# Side-chain edits in a minibinder against L-fuculose-phosphate aldolase

A strand tryptophan, accompanied by leucine, isoleucine and proline side chains and bordered by polar loops, marked the binding site on the target, a Terrabacteria-group L-fuculose-phosphate aldolase. The 63-residue binder faced it with two helices. All structures and binding effects described here came from computation, not measurement.

Target: MEYLLSKDDVLKLSYISQKIVDKQLVVGPGGNISIRTNNIMWISPSGFALDQIQEDQWVPVQIHNGQSLHPTLRPSSEIAMHLEIYRNRKDINAIVHTHPPITIGIISTEHNEIPAMFPDFVALVGKVPFIEYVVPCSTELANSVINILQDPAYNALYLKNHGLITLGTNIMQAYYRTEIIENAAKVFWVSKTVGTPRALLEHEIQEILNLEAEKYRQKLLERG

Starting binder: SDDLSDFELLNLKVELQMEADRKAANGDDDPSGEFGGFTAAELARMREAVHRELQERARRRQQ

Co-folded model of the target and the binder:
């Protein structure tokens, strides 16, 4: 069944949930992740550390009406923003929300972004917009998030004084975007400590983007 | 159903709900799918039975 949670899905969710905790991208029961299988979202339960979620504890929610189908566990308290993203982004099947400390530290200043200083940030993440602080676990937050993330050009969003949202066509992609963004925060922080950060120039960004587009086109031709 | 794990019962509950939604969208007489031979009323009873079983298992674990 294309909307059911497979054992393979659970293995991927468990692997990523463990990596998030191991990489210190959340503290305690912080953070929440979800995947979509058609009209069903499977989201982390409220009150659990991400590395302690058992296979029967992922919470199935019908996306169109927000109805939880889990008999005993509550979905994450930040469910509203996951639902709004899936309702407005049909290209997205995974959402990762974390509290990466270096990213938060940088974007909770006059810095509204982290500069693109290395190729993987350009190729896998792209431009990352921001929003000002909004109280967590609220419909106001969900509305502010979707006002920006409804644009399919964006695959991540900085939440000033709060955290990071990343999107993906699968859970691995959403997680890798999180990892790359926190790594870019570290790179930027180090560069400011030892010198003047050098962002990639526009033509350098275009060269990277052109290479990825050619690789994609060649793969399509090889399939034919 | 006594042999199904909590994980399998949860997936069954989801499956029964999606079948009920499909019947509501397409009418009660659509026989397609694994549970297509069941009426909306039969699907509702099955969903309630699975829901009660999962709640009872949760209650037993708390004792």
């Amino acid at each position: 069944m294309e909307y059911l949670l497979s054992k393979d899905d659970v293995l991927k969710l468990s692997y990523i949930s463990q990596k998030i905790v191991d990489k210190q991208l959340v503290v305690g029961p912080g953070g929440n992740i979800s995947i979509r299988t058609n009209n069903i979202m499977w989201i982390s339960p409220s009150g659990f550390a991400l590395d302690q979620i058992q296979e029967d504890q992922w919470v199935p929610v019908q996306i169109h009406n927000g109805q939880s189908l889990h008999p005993t566990l509550r979905p994450s308290s930040e469910i509203a923003m996951h639902l709004e993203i899936y309702r407005n982004r049909k290209d997205i099947n995974a959402i990762v929300h974390t509290h990466p400390p270096i990213t938060i530290g940088i974007i909770s200043t006059e810095h509204n972004e982290i500069p693109a200083m290395f190729p993987d940030f350009v190729a896998l993440v792209g431009k990352v917009p921001f929003i000002e602080y909004v109280v967590p676990c609220s419909t106001e937050l969900a509305n502010s998030v979707i006002n920006i993330l409804q644009d399919p050009a964006y695959n991540a969003l900085y939440l000033k004084n709060h955290g990071l949202i990343t999107l993906g066509t699968n859970i691995m992609q959403a997680y890798y975007r999180t990892e790359i963004i926190e790594n870019a925060a570290k790179v930027f922080w180090v560069s400011k400590t030892v010198g003047t950060p050098r962002a990639l120039l526009e033509h350098e960004i275009q060269e990277i983007l052109n290479l990825e587009a050619e690789k994609y086109r060649q793969k399509l031709l090889e399939r034919g | 159903s006594d042999d199904l794990s909590d994980f399998e019962l949860l997936n069954l509950k989801v499956e029964l709900q999606m079948e009920a939604d499909r019947k509501a969208a397409n009418g009660d007489d659509d026989p397609s799918g694994e549970f297509g031979g069941f009426t909306a009323a039969e699907l509702a009873r099955m969903r309630e039975a699975v829901h009660r079983e999962l709640q009872e298992r949760a209650r037993r674990r708390q004792q």

Each step edited the current lead, initially the starting binder, and was compared with it.

## Step 1: Phe7→Trp + Asn11→His + Glu15→Phe + Met18→Gln

In the binder's first helix, Phe7 lay against target Leu5, Lys7, Val10 and Glu55, while Asn11 touched target Leu4 and hydrogen-bonded to the Leu5 backbone. Glu15 met target Met1, and Met18 met target Tyr3 and Ile40. In this variant, the predicted interaction was greatly weakened. Trp7 additionally reached target Asp56, His11 reached Trp42, Phe15 reached Tyr3, and Gln18 hydrogen-bonded to Asn39 and Gln62. These gains did not explain the loss.

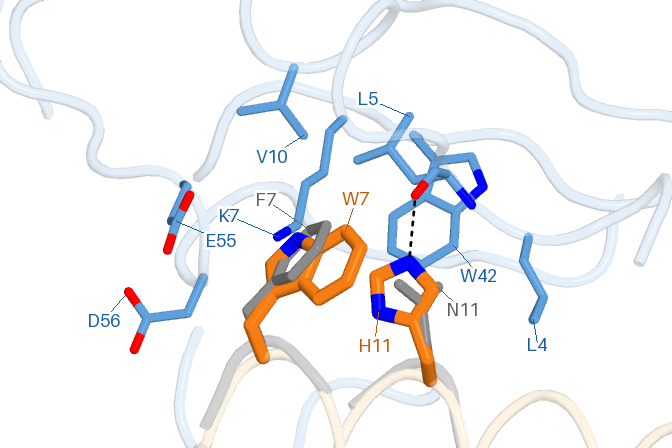
Phe7→Trp + Asn11→His near target Leu4, Leu5, Val10 and Trp42, with old side chains gray, new ones orange and target residues blue. Dashes in these pictures mark polar contacts in a single prediction; the discussion ignores those that don't recur across predictions.

## Step 2: Phe7→Trp + Leu10→Tyr + Asp21→Glu + Gly33→Asp

Along from Phe7, binder Leu10 rested on target Trp42, Pro60 and His70, and Asp21 hydrogen-bonded to target Gln62. Loop residue Gly33 made no lasting contact. With these edits, the target was expected to be held far more weakly. No reliable binding arrangement emerged, and no single edit could be blamed.

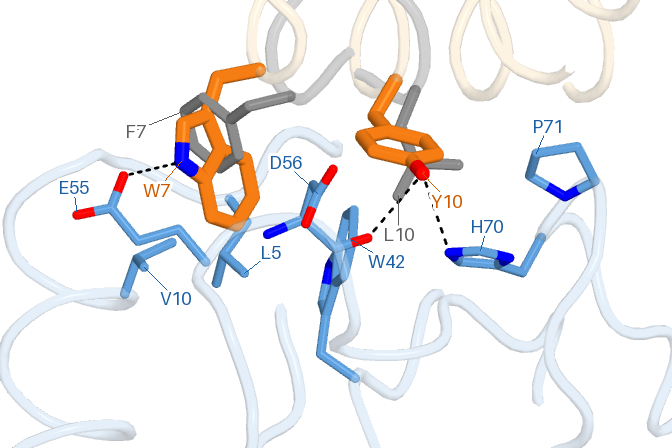
Phe7→Trp + Leu10→Tyr near target Val10, Trp42 and His70.

## Step 3: Phe7→Ala

This edit removed the binder ring lying against target Leu5, Lys7, Val10 and Glu55. Predicted affinity fell sharply. Ala7 touched only target Glu55 and Asp56, suggesting that a methyl group left important nonpolar surface uncovered.

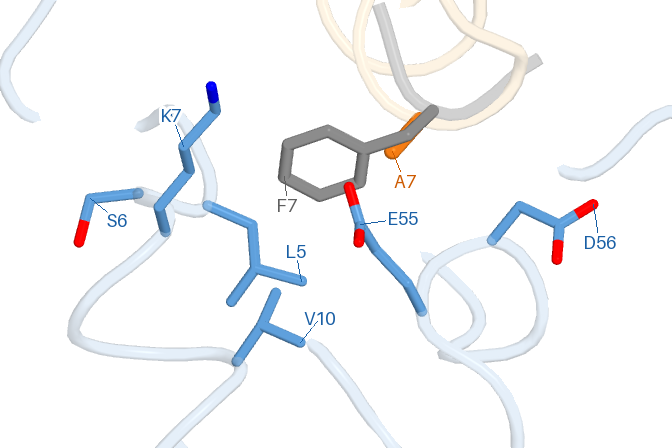
Phe7→Ala near target Leu5, Lys7, Val10 and Glu55.

## Step 4: Val14→Ile

Binder Val14, midway along the first helix, nestled among target Leu4, Ile40, Trp42 and Pro60. With isoleucine in place, the binder badly underperformed the current lead in the prediction. Its placement became uncertain. Because the side chain stayed nonpolar and grew by just one carbon, limited room was the likely cause.

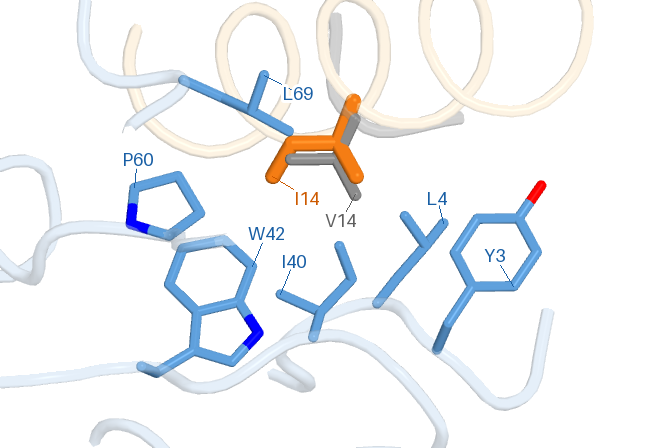
Val14→Ile near target Leu4, Ile40, Trp42 and Pro60.

## Step 5: Gln17→Asn + Leu54→Val

Binder Gln17 leaned on target Leu69, and second-helix Leu54 on target Pro71. In the model, these edits left the binder much worse at binding. Both shorter residues kept their partners, but binder Lys13 lost its hydrogen bond to the target Leu69 backbone and His51 left Pro71. Shortening may have loosened the grip on this loop, despite small gains elsewhere.

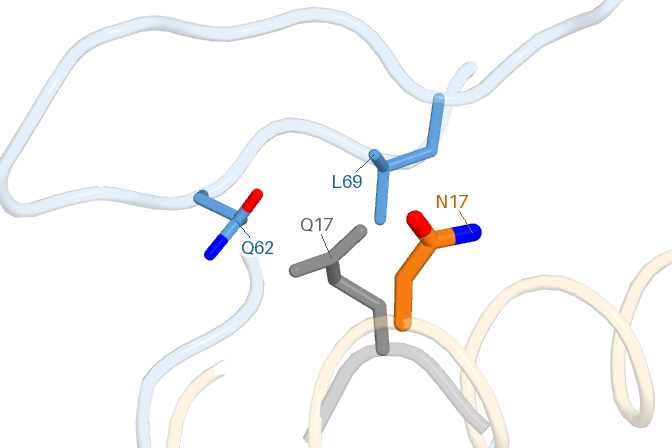
Gln17→Asn near target Gln62 and Leu69.

## Step 6: Asp6→Pro + His51→Phe

Binder Asp6, early in the first helix, sat against the similarly charged target Asp56, while second-helix His51 touched target Pro71. The modelled interaction was weakened. Both replacements kept those partners, but binder Lys13 again lost its hydrogen bond. Any relief of charge repulsion was perhaps outweighed by proline's backbone restriction or phenylalanine's bulk.

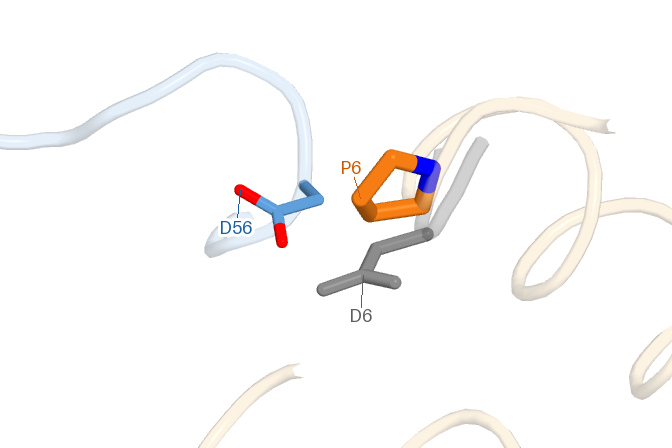
Asp6→Pro beside target Asp56.

## Step 7: Val14→Thr + Leu54→Met

Binder Val14 occupied the hydrophobic patch around target Trp42, and Leu54 covered target Pro71. The variant was predicted to hold the target far more weakly, and it could not be placed reliably. Threonine resembles valine in shape, but its hydroxyl would be costly to bury there. Met54 may also have contributed.

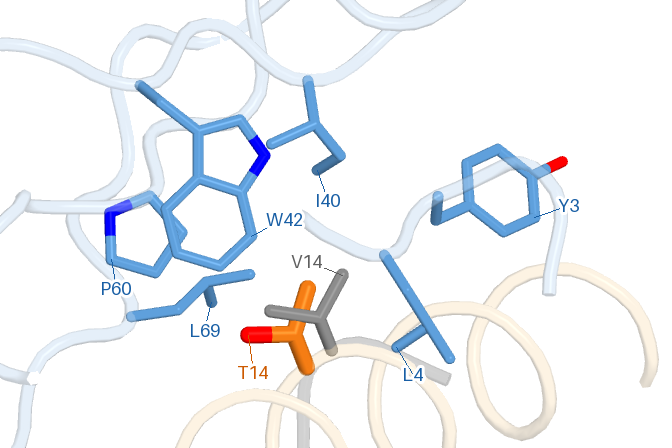
Val14→Thr near target Leu4, Ile40, Trp42 and Pro60.

## Step 8: Leu10→Tyr + Gln17→Trp

Binder Leu10 contacted target Trp42, Pro60 and His70, and Gln17 contacted target Leu69. Computed affinity decreased steeply, with no dependable bound structure. Either large ring could have crowded this face of the helix.

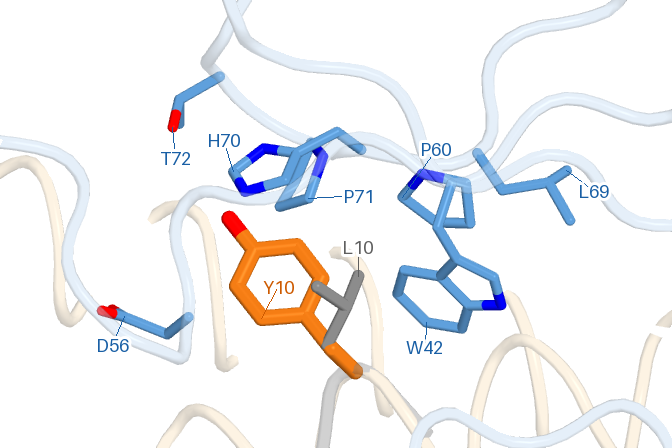
Leu10→Tyr, laid onto the earlier design's pose, near target Trp42, Pro60 and His70.

## Step 9: Phe7→Trp

The binder ring beside target Leu5 and Val10 was now enlarged on its own. The variant fell far short of the current lead in predicted binding. Trp7 kept phenylalanine's partners, added target Ser6 and hydrogen-bonded to the Leu5 backbone, but binder Val14 exchanged target Leu4 for Leu69. The larger ring may have nudged the helix out of its best fit.

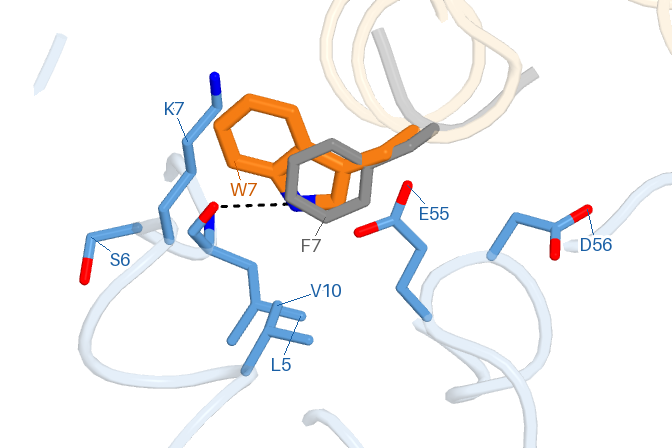
Phe7→Trp near target Leu5, Ser6, Lys7 and Val10.

## Step 10: Asp6→Thr + His51→Thr

Binder Asp6 faced the negative charge of target Asp56, and His51 touched target Pro71. In the model, the pair left the binder better at binding, and it became the current lead. Neutral Thr6 stayed against Asp56, while Thr51 only grazed Pro71. Binder Lys13 lost its hydrogen bond but reached Pro71, and Val14 gained target Leu69. Reduced repulsion plausibly helped, although step 6 had also removed that charge and neither threonine was tried alone.

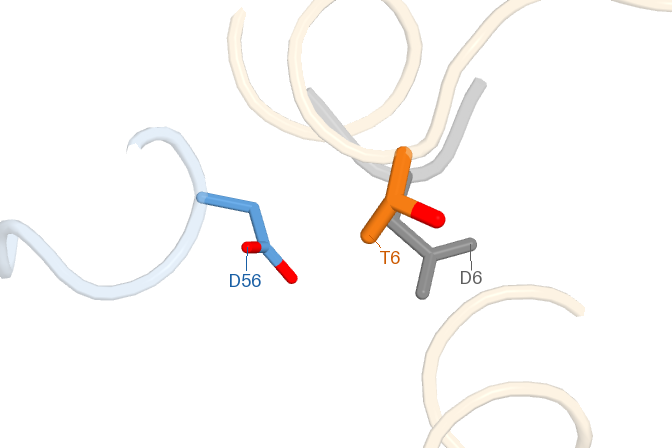
Asp6→Thr beside target Asp56.

## Step 11: Lys13→Met + Val14→Phe + Met18→Leu + Gln55→Ile

Binder Lys13 touched target Leu69 and Pro71, Val14 filled the Trp42 patch, Met18 met Tyr3 and Ile40, and second-helix Gln55 met Thr72. The predicted interaction was severely weakened, and no credible complex formed. Phe14 was the natural suspect, since even isoleucine had fitted poorly there, but it was not isolated.

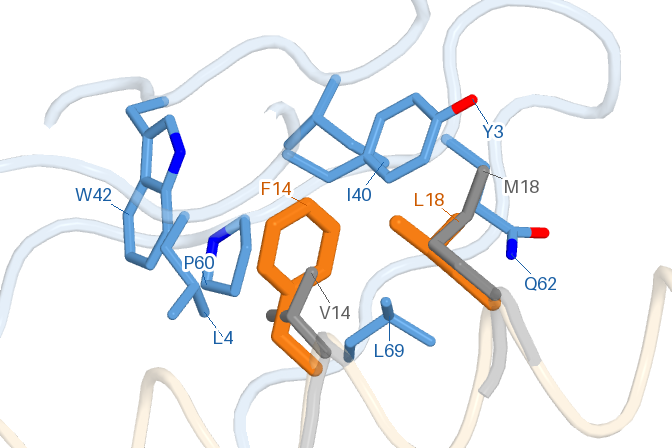
Val14→Phe + Met18→Leu near target Tyr3, Ile40 and Trp42.

## Step 12: Leu10→Phe + Arg61→Lys

Binder Leu10 lay against target Trp42, Asp56, Pro60 and His70, and second-helix Arg61 formed a salt bridge with Asp56. A far weaker hold on the target was predicted, again without a trustworthy placement. Lysine preserved the charge, and every variant with an aromatic residue at binder position 10 had fared similarly, pointing tentatively to crowding by the ring.

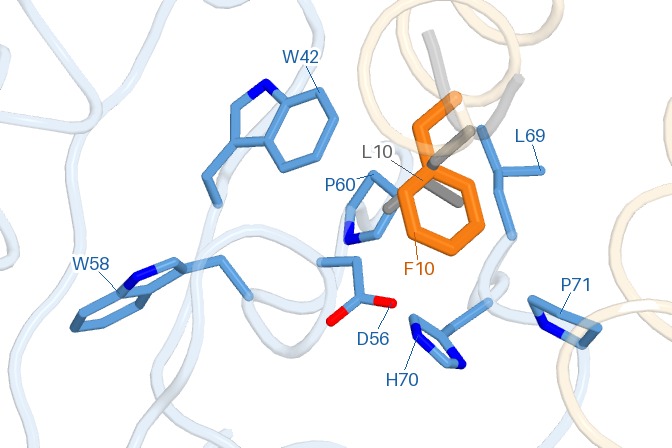
Leu10→Phe near target Trp42, Pro60 and His70.

## Step 13: Thr6→Lys + Phe7→Met

Binder Thr6 touched target Asp56, and Phe7 covered target Leu5, Lys7, Val10 and Glu55. Expected affinity decreased. Lys6 touched Asp56 without forming a salt bridge, and Met7 retained only Val10 and Glu55. Binder Lys13 left Pro71 and regained its hydrogen bond. A flexible chain probably replaced the flat ring poorly, though the two effects were not separated.

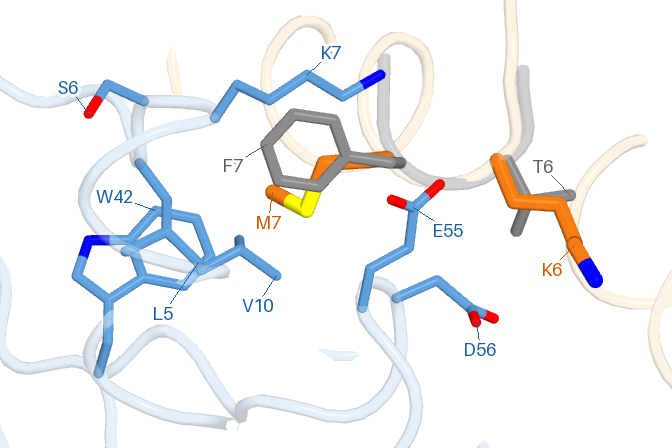
Thr6→Lys + Phe7→Met near target Leu5, Val10, Glu55 and Asp56.

## Step 14: Lys13→Ile

Binder Lys13, in the first helix, lay across target Leu69 and Pro71. With isoleucine there, the binder outperformed the current lead in the prediction and replaced it. Ile13 kept Pro71, and both it and Val14 were clear of Leu69. Binder Thr51 and Gln55 closed onto Pro71, with Gln55 also hydrogen-bonding to its backbone. A compact nonpolar side chain apparently suited the proline ring and let the second helix settle against it.

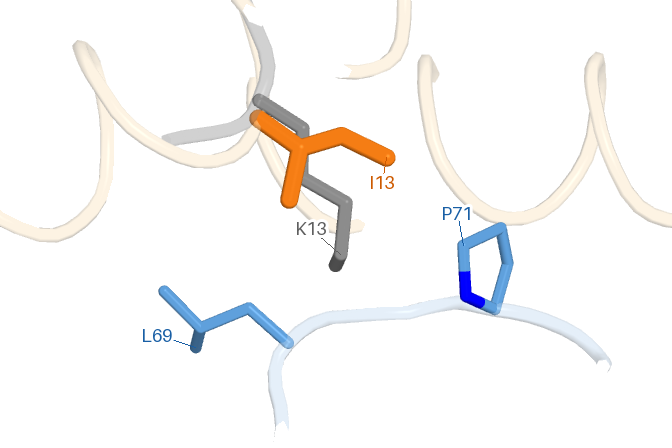
Lys13→Ile near target Leu69 and Pro71.

## Step 15: Glu15→Gln + Met18→Glu + Glu34→Pro + Ala44→Ile

Binder Glu15 only brushed target Met1, Tyr3 and Leu4, while Met18 rested on Tyr3 and Ile40. Loop residue Glu34 skimmed Met1, and second-helix Ala44 had no consistent contact. In the model, the edits improved binding, and all were carried forward.

Gln15 settled on target Tyr3 and Pro34 on Met1, while Ile44 stayed out of the interface and Gln55 left Thr72. Glu18 kept methionine's partners and hydrogen-bonded to target Asn39 and Gln62. These additions may have secured the site's edge, but none earned individual credit, and Gln18 had bonded to the same residues in the poorer variant of step 1.

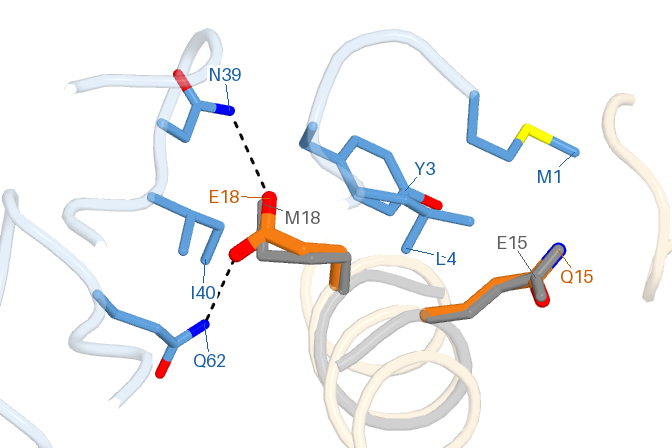
Glu15→Gln + Met18→Glu near target Tyr3, Asn39, Ile40 and Gln62.

## Step 16: Phe7→Trp

In the updated binder, Phe7 still touched target Leu5, Lys7, Val10 and Glu55. The computed interaction was weakened. Trp7 traded Leu5 for target Ser6, while binder Thr6 gained a hydrogen bond to target Asp56. The larger ring again seemed a poorer fit.

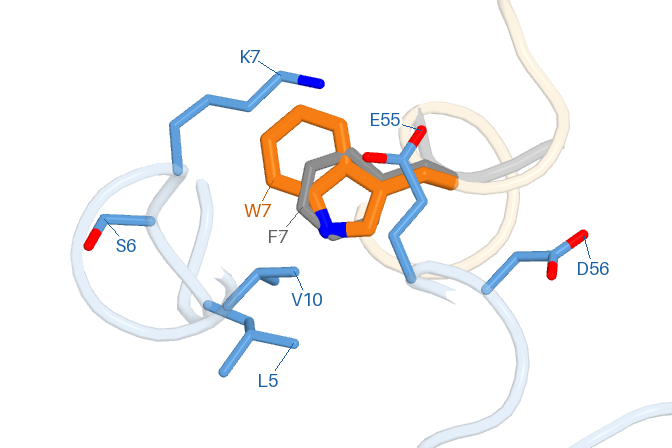
Phe7→Trp near target Leu5, Ser6, Lys7 and Val10.

## Step 17: Glu48→Asp

Binder Glu48, in the second helix, had no persistent target contact. The variant was predicted to hold the target about equally tightly and was not adopted. Asp48 likewise stayed clear, so shortening this acid probably changed little.

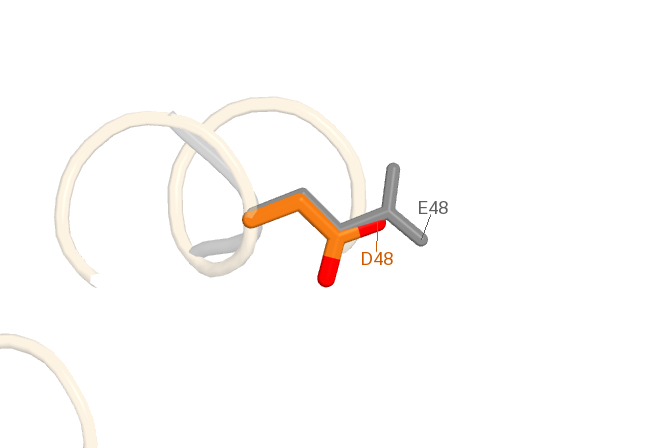
Glu48→Asp, with no target residue close enough to be drawn.

## Final design and site preferences

The best design came from step 15 and combined Asp6→Thr + Lys13→Ile + Glu15→Gln + Met18→Glu + Glu34→Pro + Ala44→Ile + His51→Thr. Its predicted binding far exceeded that of the starting binder, and its interface was modelled with confidence.

Final binder: SDDLSTFELLNLIVQLQEEADRKAANGDDDPSGPFGGFTAAELIRMREAVTRELQERARRRQQ

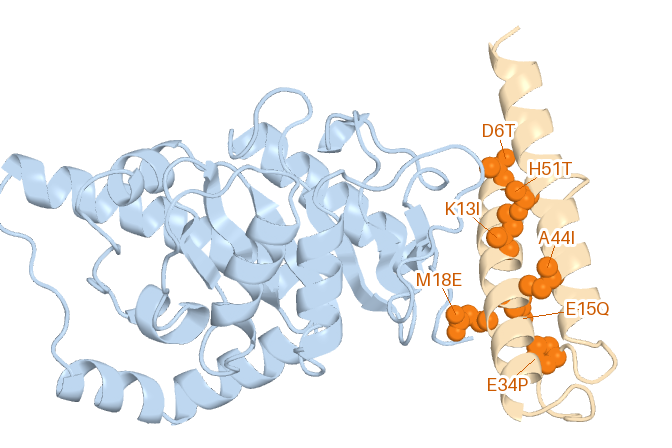
The final complex, with the target pale blue, the binder pale orange and side chains that differ from the start as orange spheres.

The predictions favored a closely fitted nonpolar core on the binder's first helix: Phe7 against target Leu5 and Val10, Leu10 against Trp42 and Pro60, and Val14 among Leu4, Ile40 and Trp42. Binder Asn11 supplied a hydrogen bond to the target Leu5 backbone.

Around that core, they favored nonpolar Ile13 on target Pro71, supported by binder Thr51, Leu54 and Gln55. With less certain individual contributions, they also favored neutral Thr6 beside target Asp56, Gln15 on Tyr3, Pro34 on Met1, and hydrogen-bonding Glu18 and Asp21 at the Asn39 and Gln62 rim.

They disfavored alanine or tryptophan at binder position 7 and isoleucine at 14. Combined edits also cautioned against methionine at 7, aromatics at 10, polar or bulky residues at 14, and shortening 17 and 54 together. Extra contacts alone did not assure better predicted binding, and the gains came from the rim while the core stayed intact.